A binder for this HPt domain-containing protein from Flavobacteriaceae faces a mixed chemical problem. The site is largely helical, with leucine, isoleucine and aromatic side chains lying among lysines and acidic residues, so a partner must cover nonpolar surface while accommodating the charges beside it. The candidates below form a ranked series of nanobody (VHH) variants, each made from the running best and compared with it. Nothing here rests on measurement: structures and outcomes alike are predicted.

Target sequence: MKEKPNLTYINALSGGDIEFEKKLINIIKKEFPIEKEIYFKNLKEKKYQEVAENVHKLKHKIIILGLENSYELAVTYENNLKEGSLDLKEDFQIILKSMTNFLNTL

Starting nanobody: QWQLVESGGGLVQAGGSLRLSCTASGFNFDLTSMGWYRQTAGNEREWVALIIFDGFTIYADSVKGRFTISRDNAKNTVYLQMNSLKPEDTAVYYCTAVVILTGPREVNRYWGQGTPVTVSS

Folding the sequences together gives this model.
Amino acid sequence: MKEKPNLTYINALSGGDIEFEKKLINIIKKEFPIEKEIYFKNLKEKKYQEVAENVHKLKHKIIILGLENSYELAVTYENNLKEGSLDLKEDFQIILKSMTNFLNTL
Amino acid sequence: QWQLVESGGGLVQAGGSLRLSCTASGFNFDLTSMGWYRQTAGNEREWVALIIFDGFTIYADSVKGRFTISRDNAKNTVYLQMNSLKPEDTAVYYCTAVVILTGPREVNRYWGQGTPVTVSS
């Protein structure tokens, strides 16, 4: 079954406070595109240790959007990159696209 | 039975620093997200900083670059290091904890009693 981004953890963190929820979502919407751009730039330049660091930051946004299985995939991908492997790259980038599309609906 | 015990508030001159602490007990701290809110007289509580269970931190724009939230899981404690304090930072600071017990529909949020911070000009 395909995992989808959601606001379950954000709602938990905000406690139903709509203004806090909006602030948290806006911070994620501001930071995620920047972090994603740096990831793709470093990947294009084949800076795989830096890509692993980018994945490290991005996985925090993955879990905050309720993507628990994708978080575990990101941990594995991060470790693959540190060992010089691109295994799971395509799966990870599908997750990033799903997050982008979801954030655009908010 | 849970507990959130705050400390570190007080009176400080503008430009000064304070470090707030909040020690939690009675729940699994490793699965708990922690944060700080503040409240001035006549206003609603406003969010200051959040640290989620995996160490990710988020800050309100008004404190970004001046405040640092951190956690020590061995001590079940979250800290708020407040630097470059301004009179507008004067408030009662509340520690909060969010515990997710059984999936997305069962969430508990807990509050400390608050610790007052006064920043004089």

Residues are numbered sequentially along each chain, not by an antibody scheme, and all edits are in the binder.

If I52S and V107I go ahead, the starting design is predicted to remain the better binder. In that design, I52 in CDR2 rests against target L13 and I64, and V107 in CDR3 against target A12. The candidate cannot be placed reliably on the target, so lost nonpolar contact at position 52 is only a possible cause.

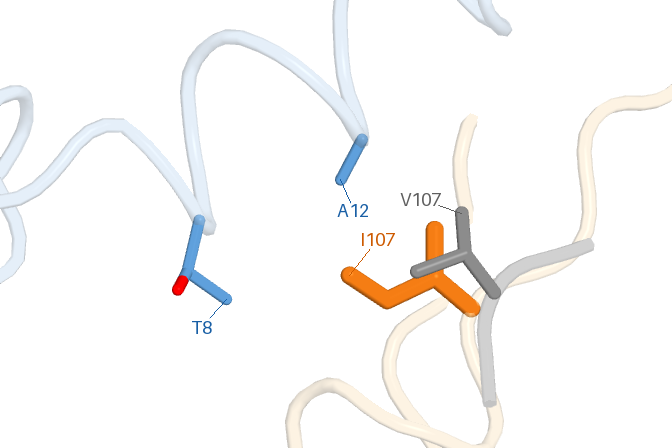
V107I near target T8 and A12, overlaid on the earlier pose, with the old side chain gray, the new one orange and target residues blue. In every panel, a dashed line is a polar contact in that particular model; the text counts only contacts that most of the models share.

With F56Y, the binder appears in the model to hold the target more tightly. This CDR2 ring stays against target H60 and I64, and the residue now hydrogen-bonds to target E31 and K61. The added hydroxyl probably engages these charged neighbours at no cost in packing. This candidate becomes the running best.

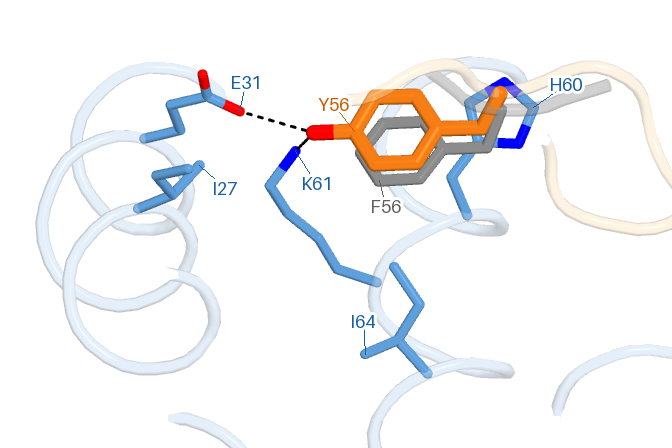
F56Y among target I27, E31, H60, K61 and I64.

The predicted binding outcome for D54V with R105N, relative to the running best, is a large loss. D54 in CDR2 hydrogen-bonds to target H60 and Y71, while R105 in CDR3 forms a salt bridge with target E68. Both charges disappear and no dependable pose emerges, leaving each edit's share unknown.

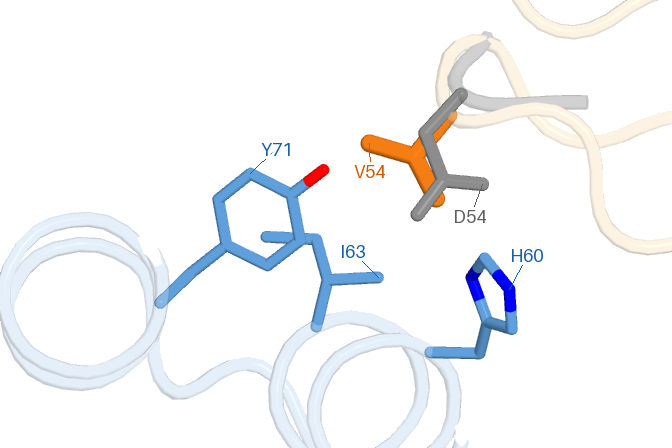
D54V beside target H60, I63 and Y71, overlaid on the earlier pose.

The R109G variant is expected to keep roughly the affinity of the running best. R109 in CDR3 hydrogen-bonds to the backbone of target A12 and L13 and touches target G15, whereas glycine makes no lasting contact. Those interactions seem to contribute little overall, though the edit is not kept.

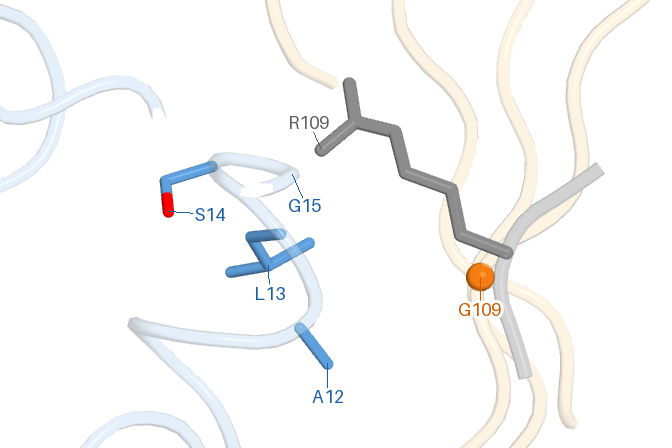
R109G next to target A12, L13, S14 and G15.

F53L is predicted to be about neutral for binding. The CDR2 phenylalanine lies against target I63 and Y71; leucine retains only I63, which binder I100 now also reaches. A smaller nonpolar side chain apparently suffices, but F53 stays.

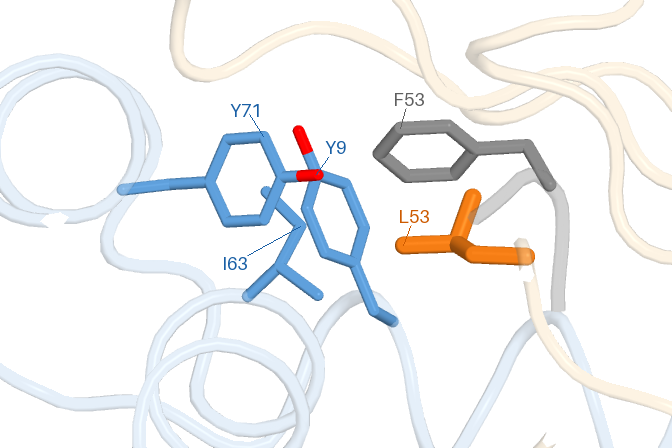
F53L with target Y9, I63 and Y71.

If I52Y and R109S go ahead, the running best is expected to be the better binder by far. The candidate has no trustworthy bound arrangement. Because removing the R109 side chain is tolerated, suspicion falls on the tyrosine, which may be too bulky for the place I52 occupies against target L13 and I64.

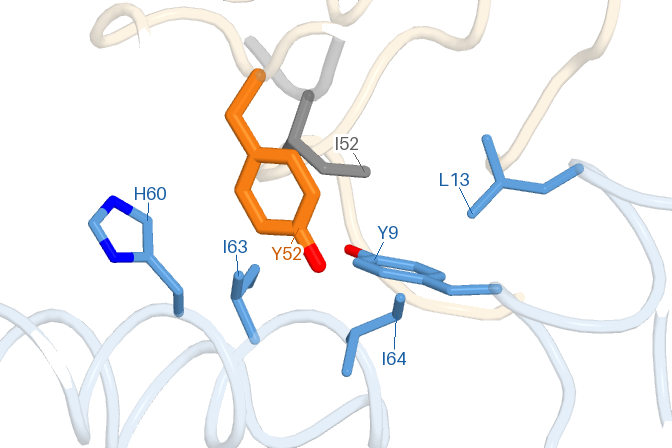
I52Y among target Y9, L13, H60, I63 and I64.

With D54H, the modelled binder appears to bind less tightly. Histidine still touches target H60 but gives up the aspartate's hydrogen bonds to target H60 and Y71, and binder F53 also loses contact with Y71. This suggests that a compact carboxylate suits the position better than a ring.

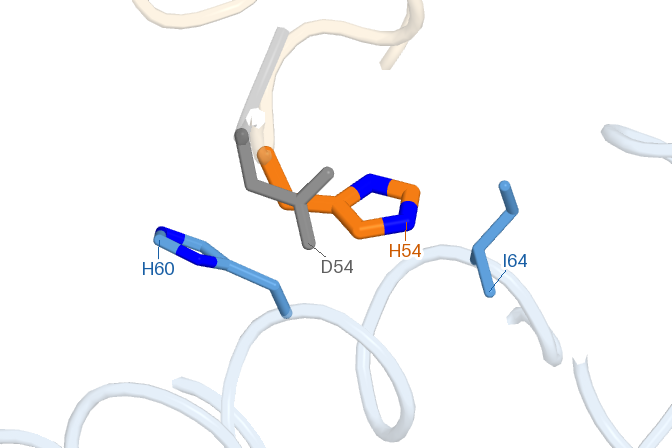
D54H near target H60 and I64, with the old binder overlaid on the new pose.

For I52R with Y56R, the computed outcome against the running best is a large loss. The edits replace residues that together cover target L13, H60 and I64 and hydrogen-bond to target E31 and K61. No reliable pose is found, although placing positive charges on nonpolar surface close to a lysine is plausibly costly.

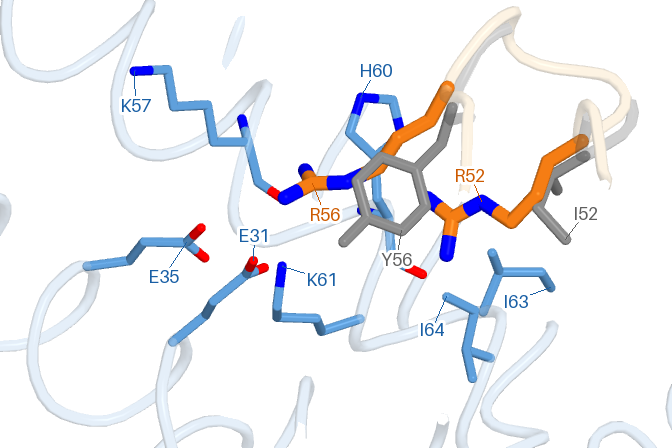
I52R and Y56R overlaid on the earlier pose, with target residues including E31, H60, K61 and I64.

The R105E variant is predicted to lose affinity for the target. The salt bridge to target E68 vanishes, and the glutamate finds no stable partner. Reversing the charge likely turns an attraction into a repulsion.

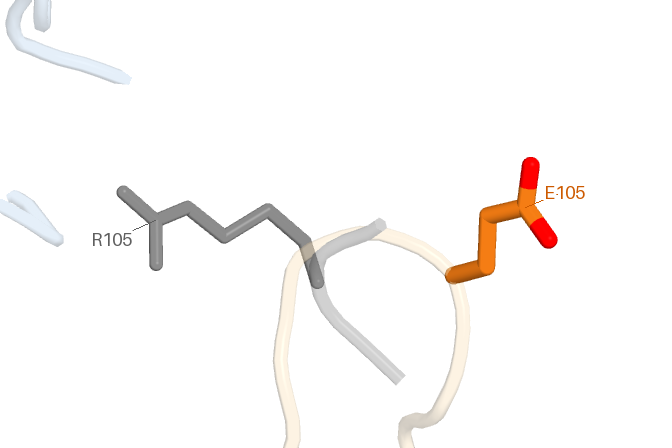
R105E, with the old binder overlaid on the new pose and no target residue near enough to draw.

Together, I52S and Y56I are computed to be roughly neutral for binding. Serine gives up target L13 and I64, while I56 exchanges the tyrosine's hydrogen bonds and packing for nonpolar contact with target L24 and I27. A loss at one position may offset a gain at the other, but the pair does not establish this. Neither edit is carried forward from this candidate.

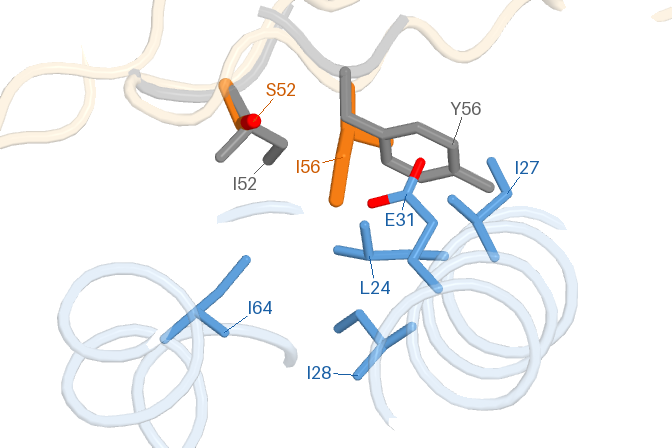
Y56I and I52S near target L24, I27, I28, E31 and I64, with the old binder overlaid on the new pose.

If F53S and D54S go ahead, the running best is predicted to stay the better binder. The serines only graze target Y9 and H60, respectively. F53 no longer covers target I63 and Y71, and the D54 hydrogen bonds are gone, so serine seems too small to maintain this part of the interface.

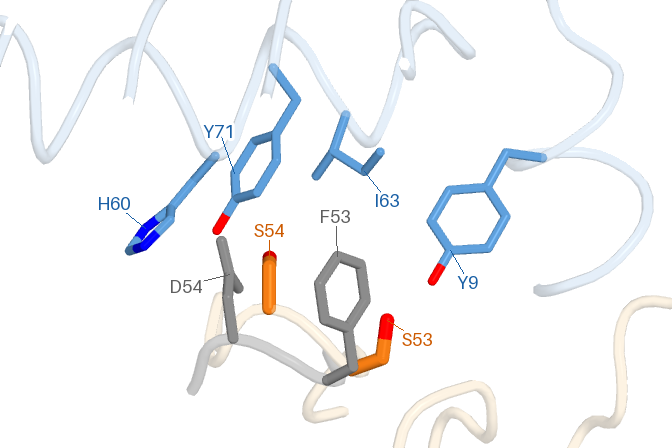
D54S and F53S with target Y9, H60, I63 and Y71.

With I52T and F53L, the binder is predicted to hold the target less tightly. T52 loses target L13 and I64 and merely brushes L24, while L53 meets target H60 and I63. Since F53L alone is about neutral, the smaller, more polar residue at 52 is the likelier cause.

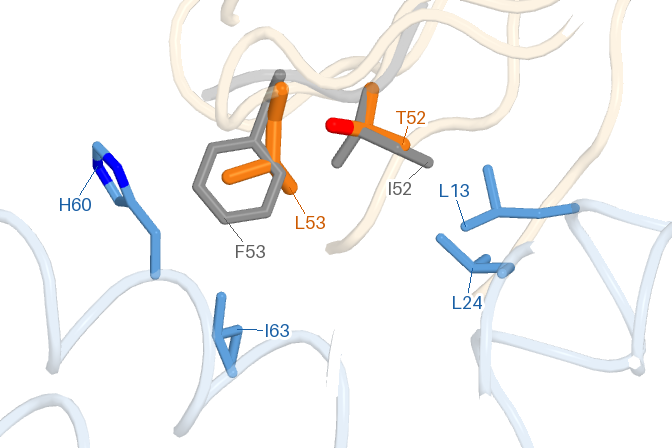
F53L and I52T near target L13, L24, H60 and I63, with the old binder overlaid on the new pose.

The expected outcome for L50I with V98K, compared with the running best, is a loss in binding. L50 in CDR2 contacts target L13 and F20, and V98 in CDR3 contacts target A12 and L13. Burying a lysine there could be unfavorable, but the candidate's pose is uncertain and the edits are not separated.

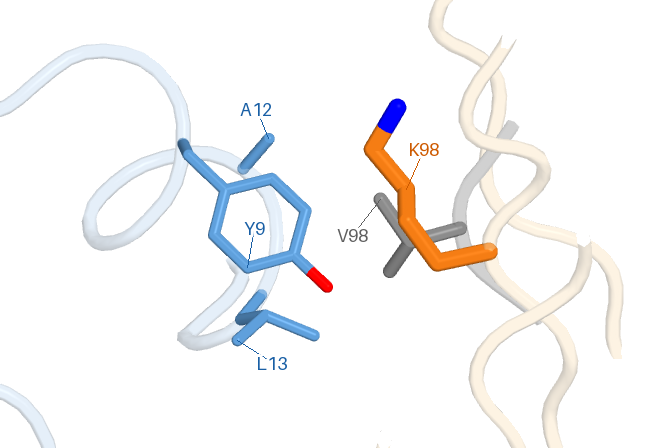
V98K beside target Y9, A12 and L13.

The variant carrying V98F and V107L is computed to lose affinity. F98 keeps target L13 but loses A12, while L107 touches A12 as valine does. The ring may fit poorly in a space suited to valine, although a contribution from L107 cannot be excluded.

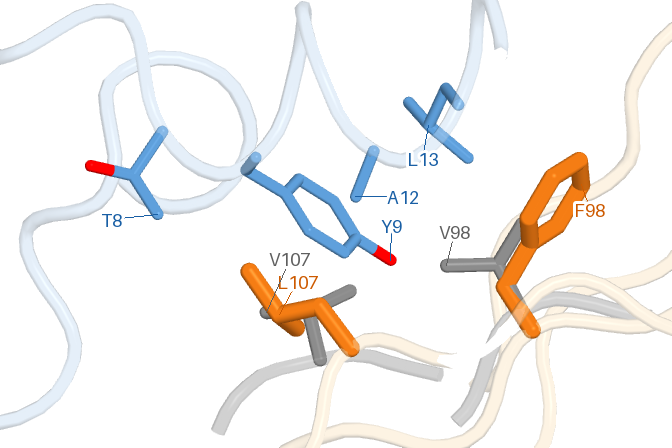
V98F and V107L with target T8, Y9, A12 and L13.

Y56I combined with P104R is predicted to be strongly favorable for binding. I56 again trades the tyrosine's contacts for target L24 and I27, this time with I52 intact. Elsewhere, binder W47 gains a hydrogen bond to target D17 and binder L31 reaches target Y71, while some other contacts lapse. Position 104 in CDR3 has no persistent target contact before or after, though replacing proline could alter the loop. Aliphatic packing at 56 is a plausible explanation, but neither edit is isolated. Both enter the running best.

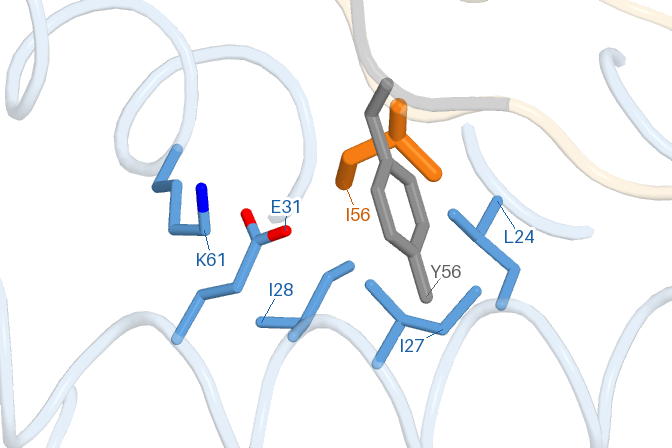
Y56I among target L24, I27, I28, E31 and K61, with the old binder overlaid on the new pose.

If V99P and T102L go ahead, the running best is predicted to be outperformed. In CDR3, L102 keeps the threonine's contacts with target I63 and Y71 and adds E68, which binder R105 ceases to lean on. P99 lightly touches target Y9, where valine has no steady contact, and binder S33 gains a hydrogen bond to Y9. A larger nonpolar surface and a stiffer loop may both help, and both edits are kept.

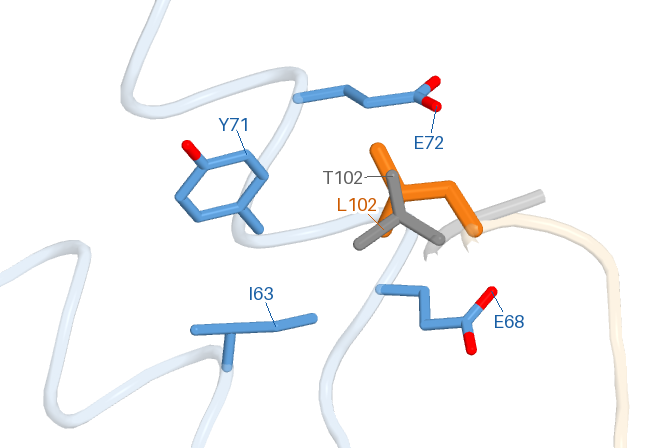
T102L beside target I63, E68, Y71 and E72.

With L50W and V107L, the modelled binder appears to bind about as tightly. W50 covers target L13 and F20 as leucine does, and L107 adds target T8 to Y9 and A12, while binder I52 loses target L13. The extra bulk brings no evident benefit and is not retained.

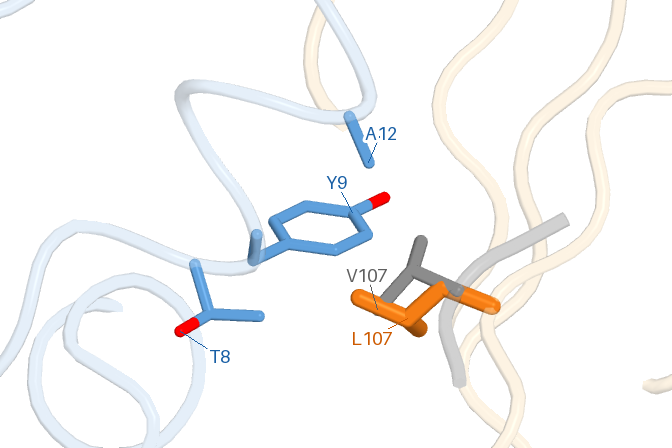
V107L near target T8, Y9 and A12.

The predicted binding outcome for V107I, set against the running best, is a wash. Isoleucine also adds target T8 to the valine's contacts with Y9 and A12, apparently to little effect, so V107 stays.

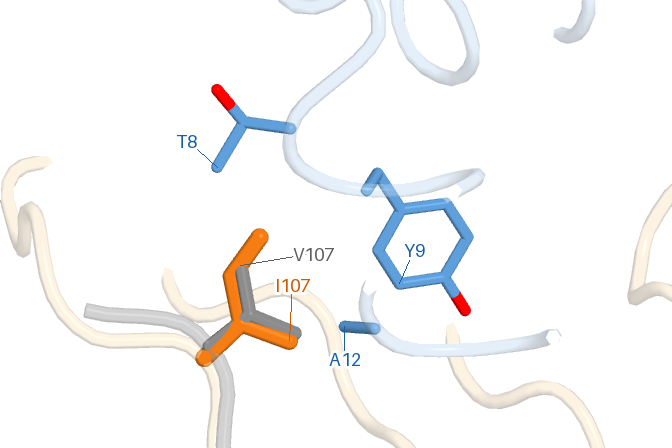
V107I near target T8, Y9 and A12.

The best design overall carries F56I (by way of tyrosine), V99P, T102L and P104R. It is predicted to bind far better than the start, with a confidently modelled interface.

Final sequence: QWQLVESGGGLVQAGGSLRLSCTASGFNFDLTSMGWYRQTAGNEREWVALIIFDGITIYADSVKGRFTISRDNAKNTVYLQMNSLKPEDTAVYYCTAVPILLGRREVNRYWGQGTPVTVSS

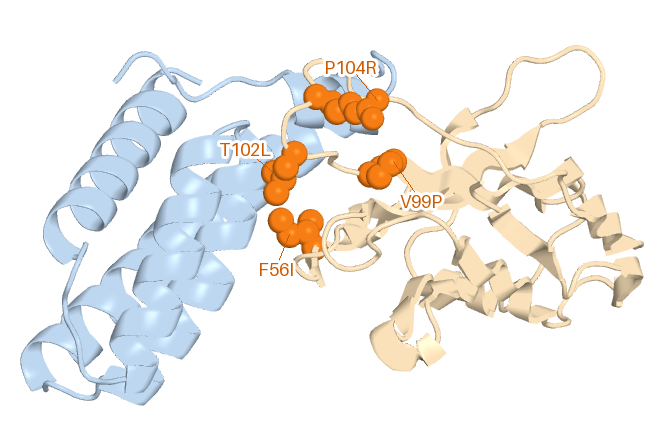
The final complex, with the target pale blue, the binder pale orange and side chains that differ from the start as orange spheres.

The predictions favor a binder that covers target L13, F20, L24, I27, I63 and I64 with well-fitted nonpolar side chains, chiefly L50, I52, F53, I56 and I58 of CDR2, supported by framework W47. Isoleucine is the preferred residue at 52. At 56, tyrosine improves on phenylalanine, and isoleucine does better still when accompanied by R104. In CDR3, the predictions favor a compact V98 against target Y9 and L13, and P99 together with L102, whose side chain reaches target I63, E68 and Y71.

Among polar residues, they favor aspartate at 54, which in the final model forms a salt bridge with target K61 despite lying near target E31, and arginine over glutamate at 105. Positions 50, 53 and 107 tolerate some other nonpolar side chains, and the R109 side chain appears dispensable. The changes to avoid, several inferred only from paired edits, are polar, charged or aromatic residues at 52, lysine or a bulky ring at 98, loss of the carboxylate at 54, and a negative charge at 105.